Mutations in a minibinder against a Linum phytocyanin domain-containing protein

The target was a phytocyanin domain-containing protein from Linum.

Target sequence: MEQSCFVSSAITALLLLLVHGQSLFAGATTYTVGGLDGWTMEQAKIWPKGKSFKAGDYLEFTYNYEFVNVITTAKKTEYDQCKLPVFGIYQSGRDFIRLHRGHNYFFSGMGGQCQLGFKMAIFAE

Starting binder sequence: MKLVATMDIIEPGDPNHYYAVFMVEDEDGEFVADASFSEKNVSLEEFKKIAKEKFEEFVKKVKEAQ

In silico complex, binder last:
């Protein structure tokens, strides 16, 4: 039996779930990772220090897509091992990623960069 | 297994330039997948229409990967 969470032509039911989850939370904050420096190996390490993050906040990543990317995962094993996930691979040069509750892991998967420490872990309440 | 999917729309500052941020969670609220989509030189109404199509495609791919 097809167990679709509302991806078929049943748009009305999906819209009710989407509206419930989204639009009216005025408290969301957007953070620019690394500020003016953007998404770099140094900023991945230092930028999140002293900040408090909430589920539903957004991180903006800016970077040169020819040399760097953004990989996101909720799995600590993928983060620790620098393994590419099936989803959450960003290469546009400017991305907005929504924080989920709990641990949010980010790294650059290009050129052995993750193994060199181009990683960032963020906890969102 | 049921999935809960959401889409948020962000206007980062330029008129007629929008981002759509997609997220999928399971019934327990655990993260499953995310993606984003952006487009320039479109109205908000046109962007919402395109973004909805991209969102449905993304959710389908996430379900197929489960």
């Amino acid at each position: 039996m097809e167990q679709s969470c509302f991806v078929s032509s049943a748009i009305t039911a999906l819209l009710l779930l989407l509206v419930h989850g989204q639009s009216l939370f005025a408290g969301a904050t957007t953070y620019t990772v690394g500020g003016l420096d953007g998404w770099t190996m140094e900023q991945a390490k230092i930028w999140p220090k002293g900040k408090s993050f909430k589920a539903g906040d957004y991180l903006e990543f800016t970077y040169n897509y020819e040399f760097v990317n953004v990989i996101t995962t909720a799995k600590k094993t993928e983060y620790d091992q620098c393994k590419l996930p099936v989803f959450g691979i960003y290469q546009s040069g400017r991305d907005f990623i929504r924080l989920h509750r709990g641990h949010n892991y980010f790294f650059s998967g290009m050129g052995g960069q993750c193994q060199l420490g181009f990683k960032m872990a963020i906890f969102a309440e | 297994m049921k999935l809960v999917a959401t889409m948020d729309i962000i206007e980062p500052g330029d008129p007629n330039h929008y981002y759509a941020v997609f997220m999928v969670e399971d019934e327990d609220g655990e993260f499953v997948a995310d993606a984003s989509f952006s487009e320039k030189n479109v109205s908000l109404e046109e962007f919402k229409k395109i973004a909805k199509e991209k969102f449905e495609e993304f959710v389908k791919k996430v379900k197929e990967a489960q």

All structures and binding effects described here were computed predictions, not measurements.

The first variant changed binder loop residue Pro12 to Phe and helix residue Phe58 to Met. The proline had rested against target Arg94 and Phe96, and the phenylalanine against target Phe87. It ranked far below the starting design, which remained the incumbent. No reliable complex emerged, perhaps because both contact patches were disturbed together.

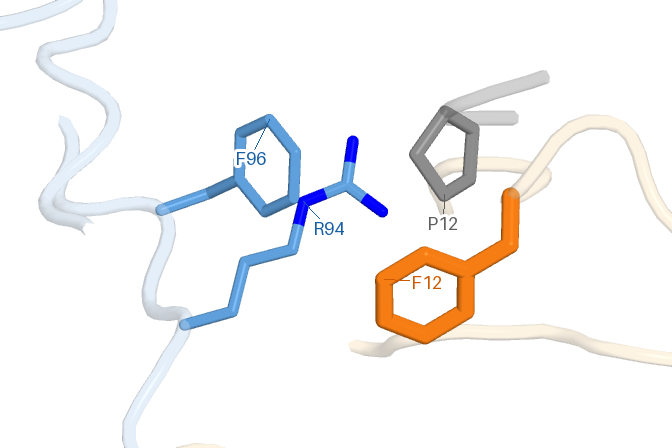
Pro12 to Phe beside target Arg94 and Phe96, with the old side chain gray, the new orange and target residues blue. The close-ups each come from a single predicted structure, whose polar contacts are dashed; the discussion ignores those that don't recur across predictions.

Leu3 to Tyr, at a strand position without stable target contact, accompanied Phe31 to Leu, in a loop touching target Ala74 and His100. The variant ranked lower. Leu31 kept those partners, Tyr3 grazed target Val7 and Ser8, and binder Thr6 gained a hydrogen bond to target Arg98. Leucine may have covered its patch less well than a ring.

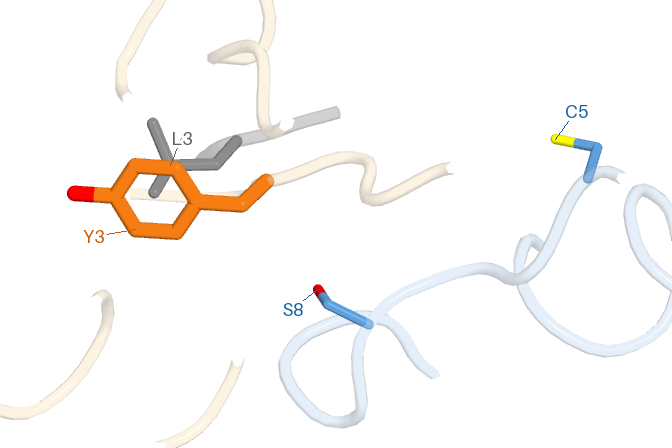
Leu3 to Tyr, with target Cys5 and Ser8.

In the helix, Phe55 to Ile and Val62 to Met replaced residues that brushed target Leu14 and leaned on target Phe87, respectively. This pair was inferior by the score. Met62 still met Phe87, but the binder moved and its Pro12 left target Arg94, which may have outweighed a new hydrogen bond from binder Asp34 to target Thr72.

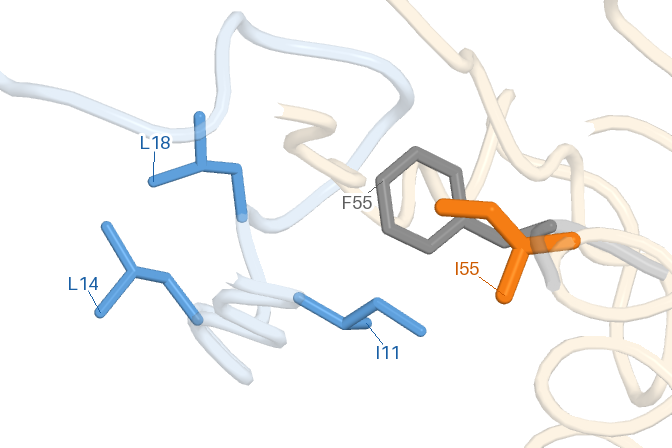
Phe55 to Ile, with target Ile11, Leu14 and Leu18.

Lys52 to Phe and Phe55 to Met altered helix positions with little or no target contact. The ranking was essentially unchanged, and the incumbent stayed. Neither new residue engaged the target, which probably explained the tolerance.

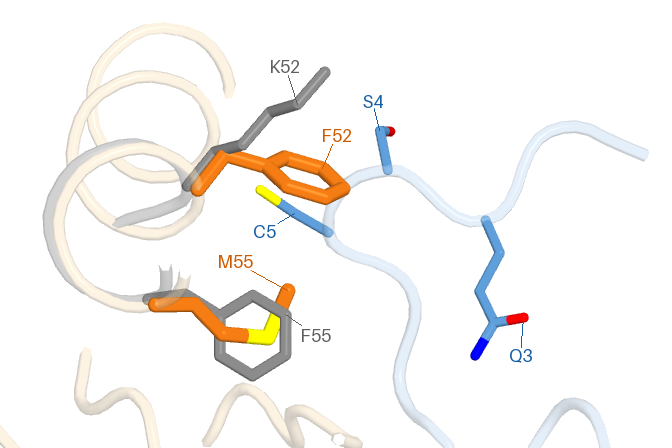
Lys52 to Phe and Phe55 to Met near target Gln3, Ser4 and Cys5, with the old binder superposed on the new pose.

Ser36 to Glu, at a strand position skirting target Tyr90, Asp95 and Phe96, came with Phe55 to Trp. A large predicted loss followed, with no dependable placement of the binder. Glutamate may have been repelled by Asp95, or tryptophan may have crowded the fold.

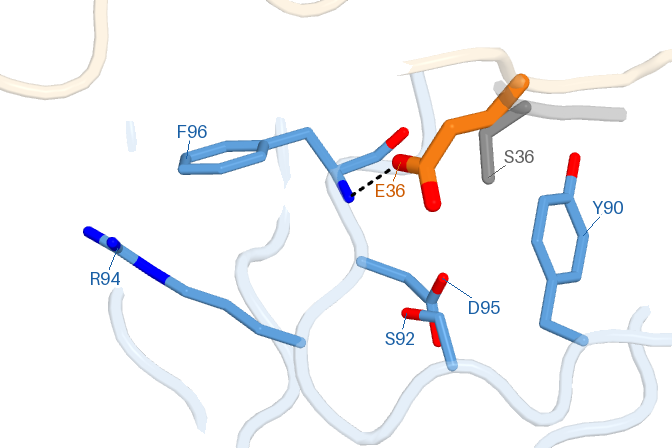
Ser36 to Glu, with target Tyr90, Asp95 and Phe96.

Glu11 to Asp, at a loop position free of the target, was paired with Asp34 to Pro, at a strand residue hydrogen-bonded to target Tyr90. The variant ranked higher and became the incumbent. Asp11 stayed free, while Pro34 lay against target Phe87 and Gly88. Binder Val32 took over from Phe31 at target His100, and binder Ala35 lost its backbone hydrogen bond to Tyr90. Nonpolar packing may have suited this aromatic patch better than a carboxylate.

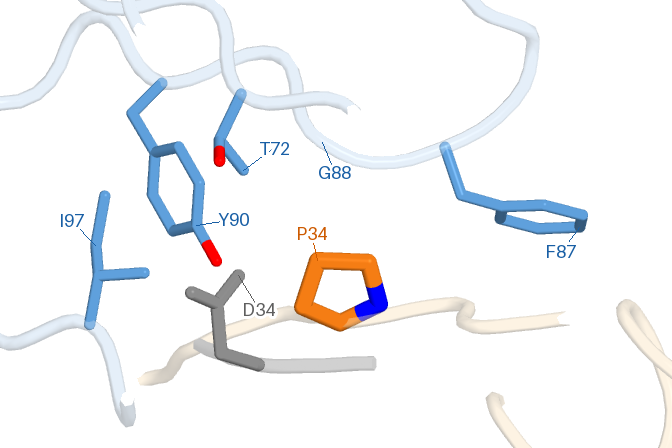
Asp34 to Pro, with target Phe87, Gly88 and Tyr90.

Next came Asp8 to Glu and Asp11 to Leu. Asp8, on the first strand, had touched and hydrogen-bonded to target Tyr58 and formed a salt bridge with target Arg98. The result was a predicted loss. Glu8 kept Tyr58 but not the salt bridge, and Leu11 only skimmed target Gly21. The longer acid perhaps fitted less well.

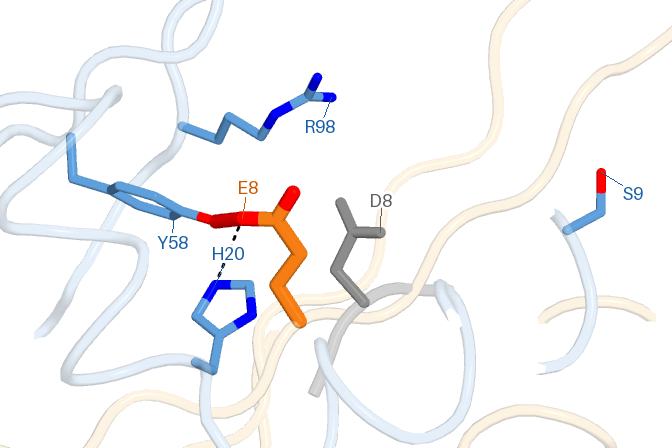
Asp8 to Glu, with target Tyr58 and Arg98.

Met7 to Leu changed a strand residue grazing target Ser9, and Pro12 to Trp revisited the contact with target Arg94 and Phe96. The variant ranked lower. In a different binding arrangement, Leu7 was disengaged, and Trp12 touched Arg94, with a backbone hydrogen bond, but missed Phe96. The loop may have needed proline's compact rigidity.

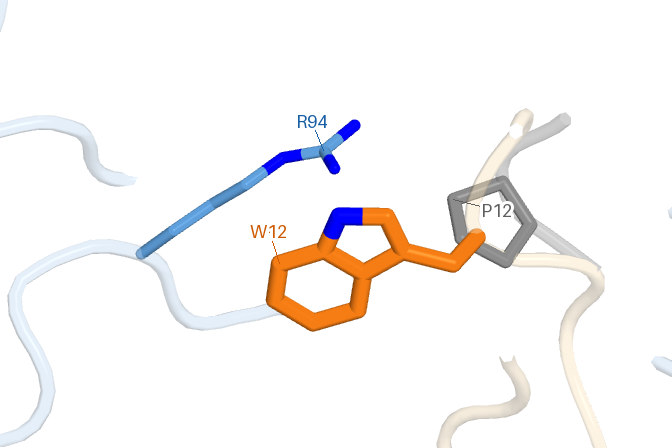
Pro12 to Trp beside target Arg94, with the old binder superposed on the new pose.

Asp8 to Gln and Pro12 to Asp together altered the contacts with target Tyr58, Arg98, Arg94 and Phe96. This was far inferior by the score, and the complex could not be modelled with confidence. Removing one charge and placing another against Phe96 could each have contributed.

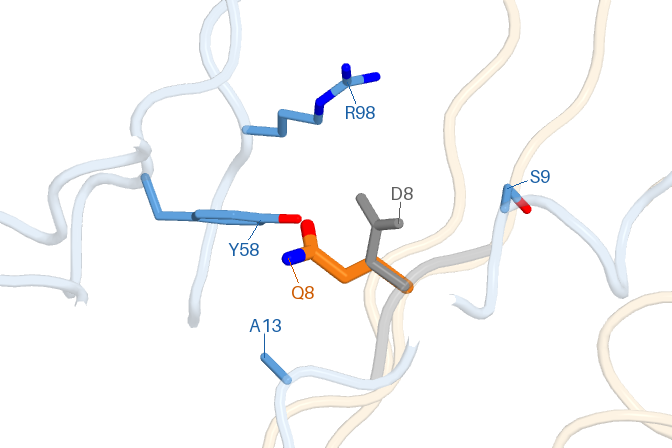
Asp8 to Gln near target Tyr58 and Arg98, with the variant superposed on the earlier pose.

Two loop mutations followed, Lys2 to Glu and Asp14 to Phe. Only Asp14 had engaged the target, through a salt bridge with its Arg94. The predicted loss was large. The binder docked differently and neither new residue held a contact, suggesting that the charge pair had helped anchor the loop.

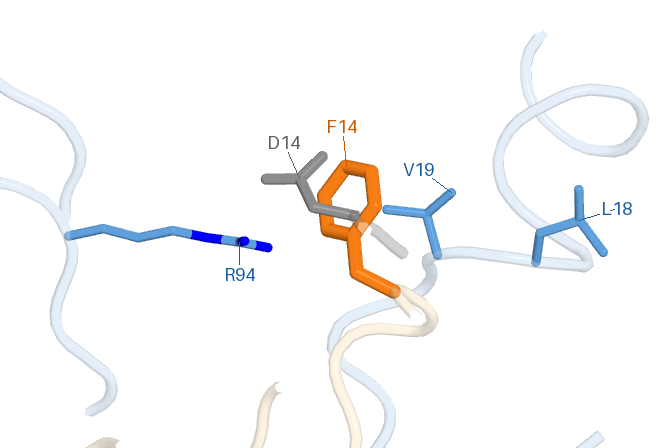
Asp14 to Phe, with target Leu18, Val19 and Arg94.

Tyr19 to Phe, at a strand position against target Arg94 and Phe96, was combined with Glu39 to Lys, which had no lasting target contact. The variant was superior by the score, and both mutations were kept. The binder adopted a new orientation, with Phe19 retaining both partners and Lys39 making no contact. Dropping the hydroxyl may have eased packing, but the contacts did not explain the gain.

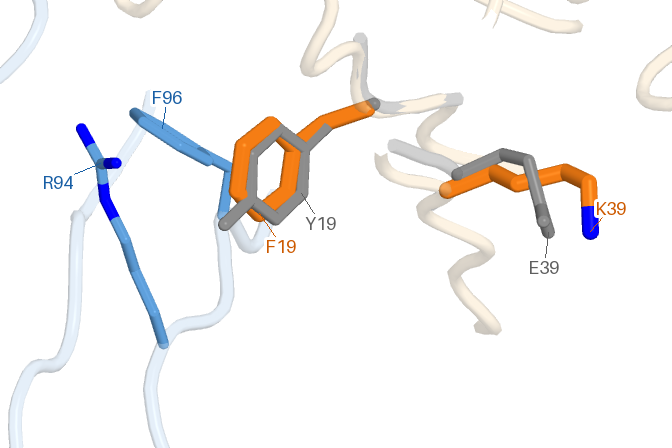
Tyr19 to Phe and Glu39 to Lys, with target Arg94 and Phe96.

Asp8 to Ala and Asp14 to Glu changed the acids paired with target Arg98 and Arg94, respectively. The variant ranked much lower and gave no trustworthy complex. Alanine could not hydrogen-bond to target Tyr58, and glutamate may have misplaced the loop's charge.

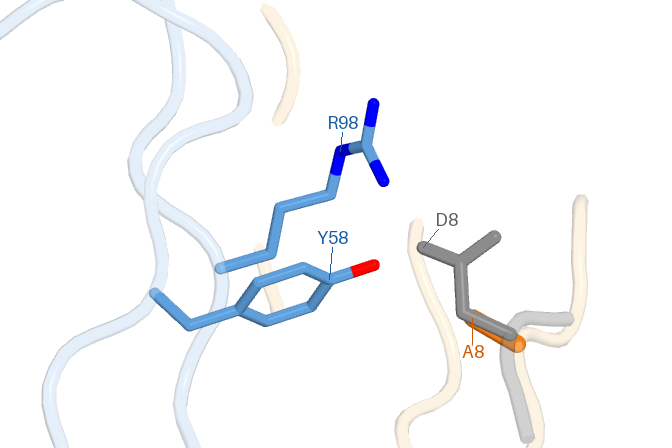
Asp8 to Ala near target Tyr58 and Arg98, with the variant superposed on the earlier pose.

Glu25 to Lys and Ala33 to Gln replaced strand residues that fringed target His100 and sat against target Phe87, respectively. A large predicted loss resulted, leaving the binder's position uncertain. Glutamine may have been too bulky, or lysine unwelcome near the target's basic residues.

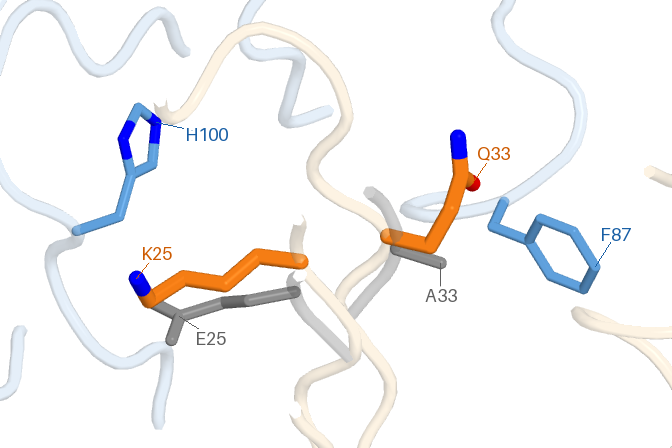
Ala33 to Gln and Glu25 to Lys, with target Phe87 and His100.

Pro34 to Ala and Ser36 to Ala trimmed the strand lying along target Phe87, Gly88 and Tyr90. The variant was inferior by the score. Ala36 still touched Tyr90, and Ala34 formed a main-chain hydrogen bond with Gly88 but lost Phe87, hinting that proline's packing was worth more.

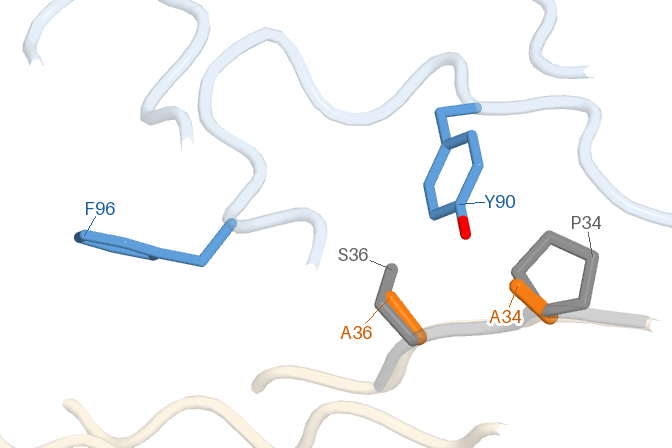
Pro34 to Ala and Ser36 to Ala near target Tyr90 and Phe96, with the old binder superposed on the new pose.

On the second strand, His17 to Tyr and Met23 to Trp replaced residues that brushed target Arg94 and rested on target Arg98, respectively. A predicted gain made this the incumbent. Each new ring lay against its arginine, although binder Asp8 lost its salt bridge with Arg98. Aromatic faces pair well with arginine's flat charged group, which may have more than compensated.

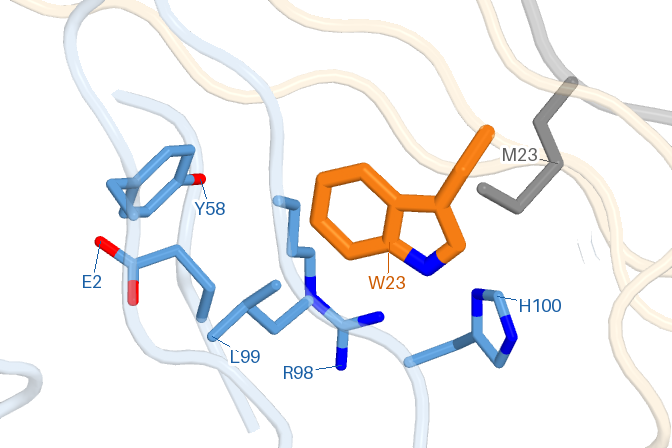
Met23 to Trp, with target Tyr58, Arg98 and His100.

Asp14 to Tyr, at the salt bridge with target Arg94, came with Val21 to Met, at a strand residue against target Tyr58 and Phe96. The variant ranked far lower. Met21 traded Phe96 for target Ile97 and Arg98, while Tyr14, Pro12 and Tyr17 of the binder all lacked contact with Arg94. The loop had probably lost its hold.

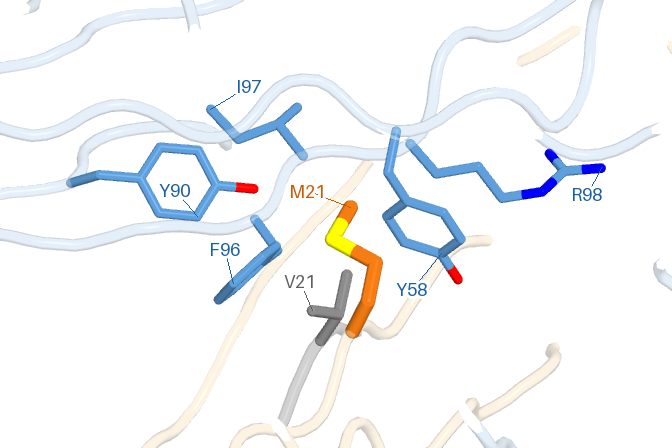
Val21 to Met, with target Tyr58, Phe96, Ile97 and Arg98.

Tyr17 to Thr and Phe58 to Tyr changed the rings facing target Arg94 and Phe87, respectively. The predicted loss was again large. Binder Tyr58 kept Phe87, but Thr17 and Pro12 were off Arg94. New contacts elsewhere, including binder Leu3 with target Leu15, apparently did not compensate.

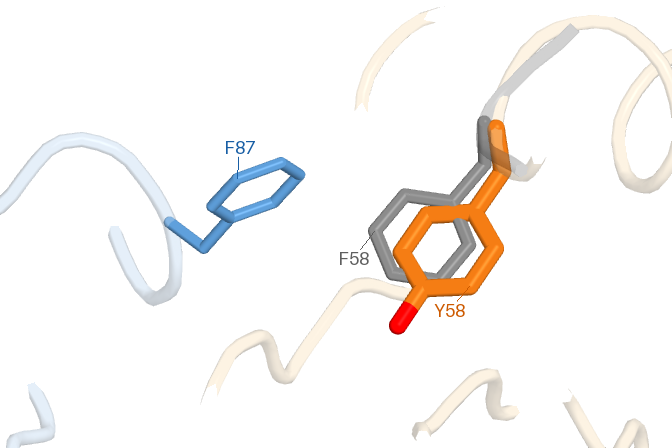
Phe58 to Tyr beside target Phe87, with the old binder superposed on the new pose.

Phe19 to Tyr and Pro34 to Asp restored starting residues at positions touching target Arg94 and Phe96, and target Phe87 and Gly88, respectively. The variant was far inferior by the score. Binder Tyr19 hydrogen-bonded to target Asp95 and the Phe96 backbone, and Asp34 to target Tyr90, but binder positions 12, 17 and 19 all left Arg94. The polar bonds seemed a poor exchange for that packing.

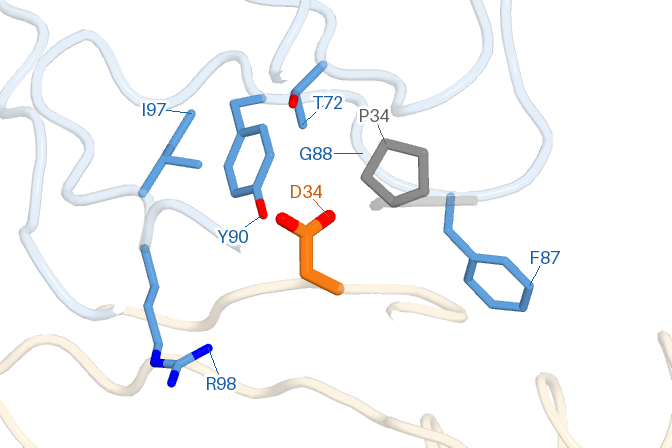
Pro34 to Asp, with target Phe87, Gly88 and Tyr90.

Tyr17 to Lys and Ala33 to Met altered contacts with target Arg94 and Phe87, respectively. The variant ranked much lower. Lys17 brought a positive charge close to Arg94, probably repelling it. Met33 touched Phe87, perhaps displacing binder Pro34, which lost that contact. Binder Glu25 gained a salt bridge with target Arg98, but Asp8 no longer rested on target Tyr58.

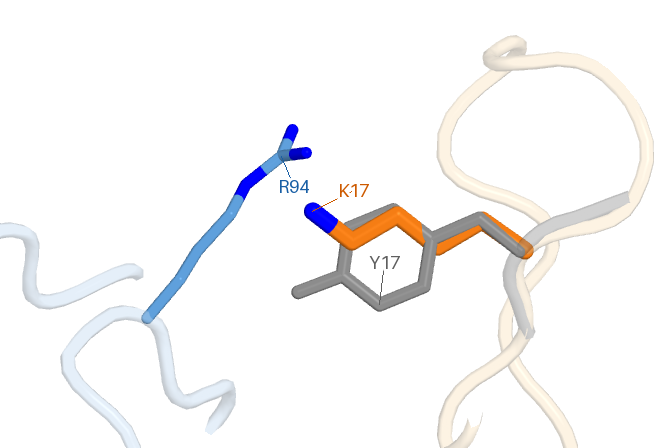
Tyr17 to Lys beside target Arg94, with the old binder superposed on the new pose.

The best design therefore carried Glu11 to Asp, His17 to Tyr, Tyr19 to Phe, Met23 to Trp, Asp34 to Pro and Glu39 to Lys. It ranked far higher than the start, with a confidently predicted interface.

Final binder sequence: MKLVATMDIIDPGDPNYYFAVFWVEDEDGEFVAPASFSKKNVSLEEFKKIAKEKFEEFVKKVKEAQ

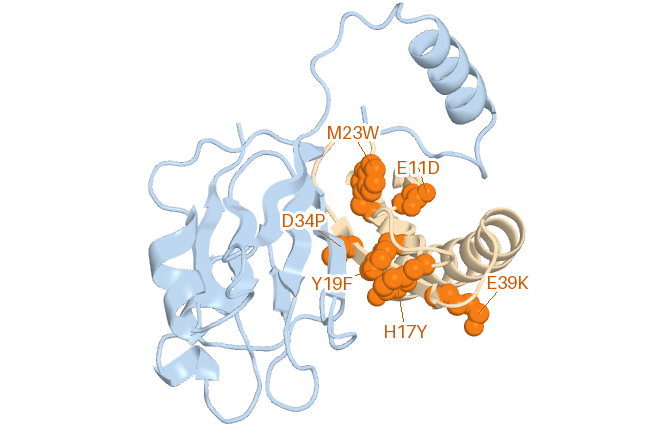
The final complex, with the target pale blue, the binder pale orange and side chains differing from the start as orange spheres.

Because mutations came in pairs, individual preferences remained inferences. Around target Arg94 and Phe96, the predictions favored a binder with rigid Pro12, acidic Asp14 and aromatic Tyr17 and Phe19. Target Tyr58 was met by hydrogen-bonding Asp8 and nonpolar Ile10 and Val21, target Arg98 by Trp23, and target Ala74 and His100 by Phe31. Target Phe87 was enclosed by compact Ala33 and Pro34 together with helix residues Phe58, Lys61, Val62 and Ala65, while small Ser36 lay against target Tyr90. The predictions disfavored variants that replaced binder Asp8, Pro12 or Asp14, enlarged position 33, put positive charge beside target Arg94, or gained hydrogen bonds at the expense of packing.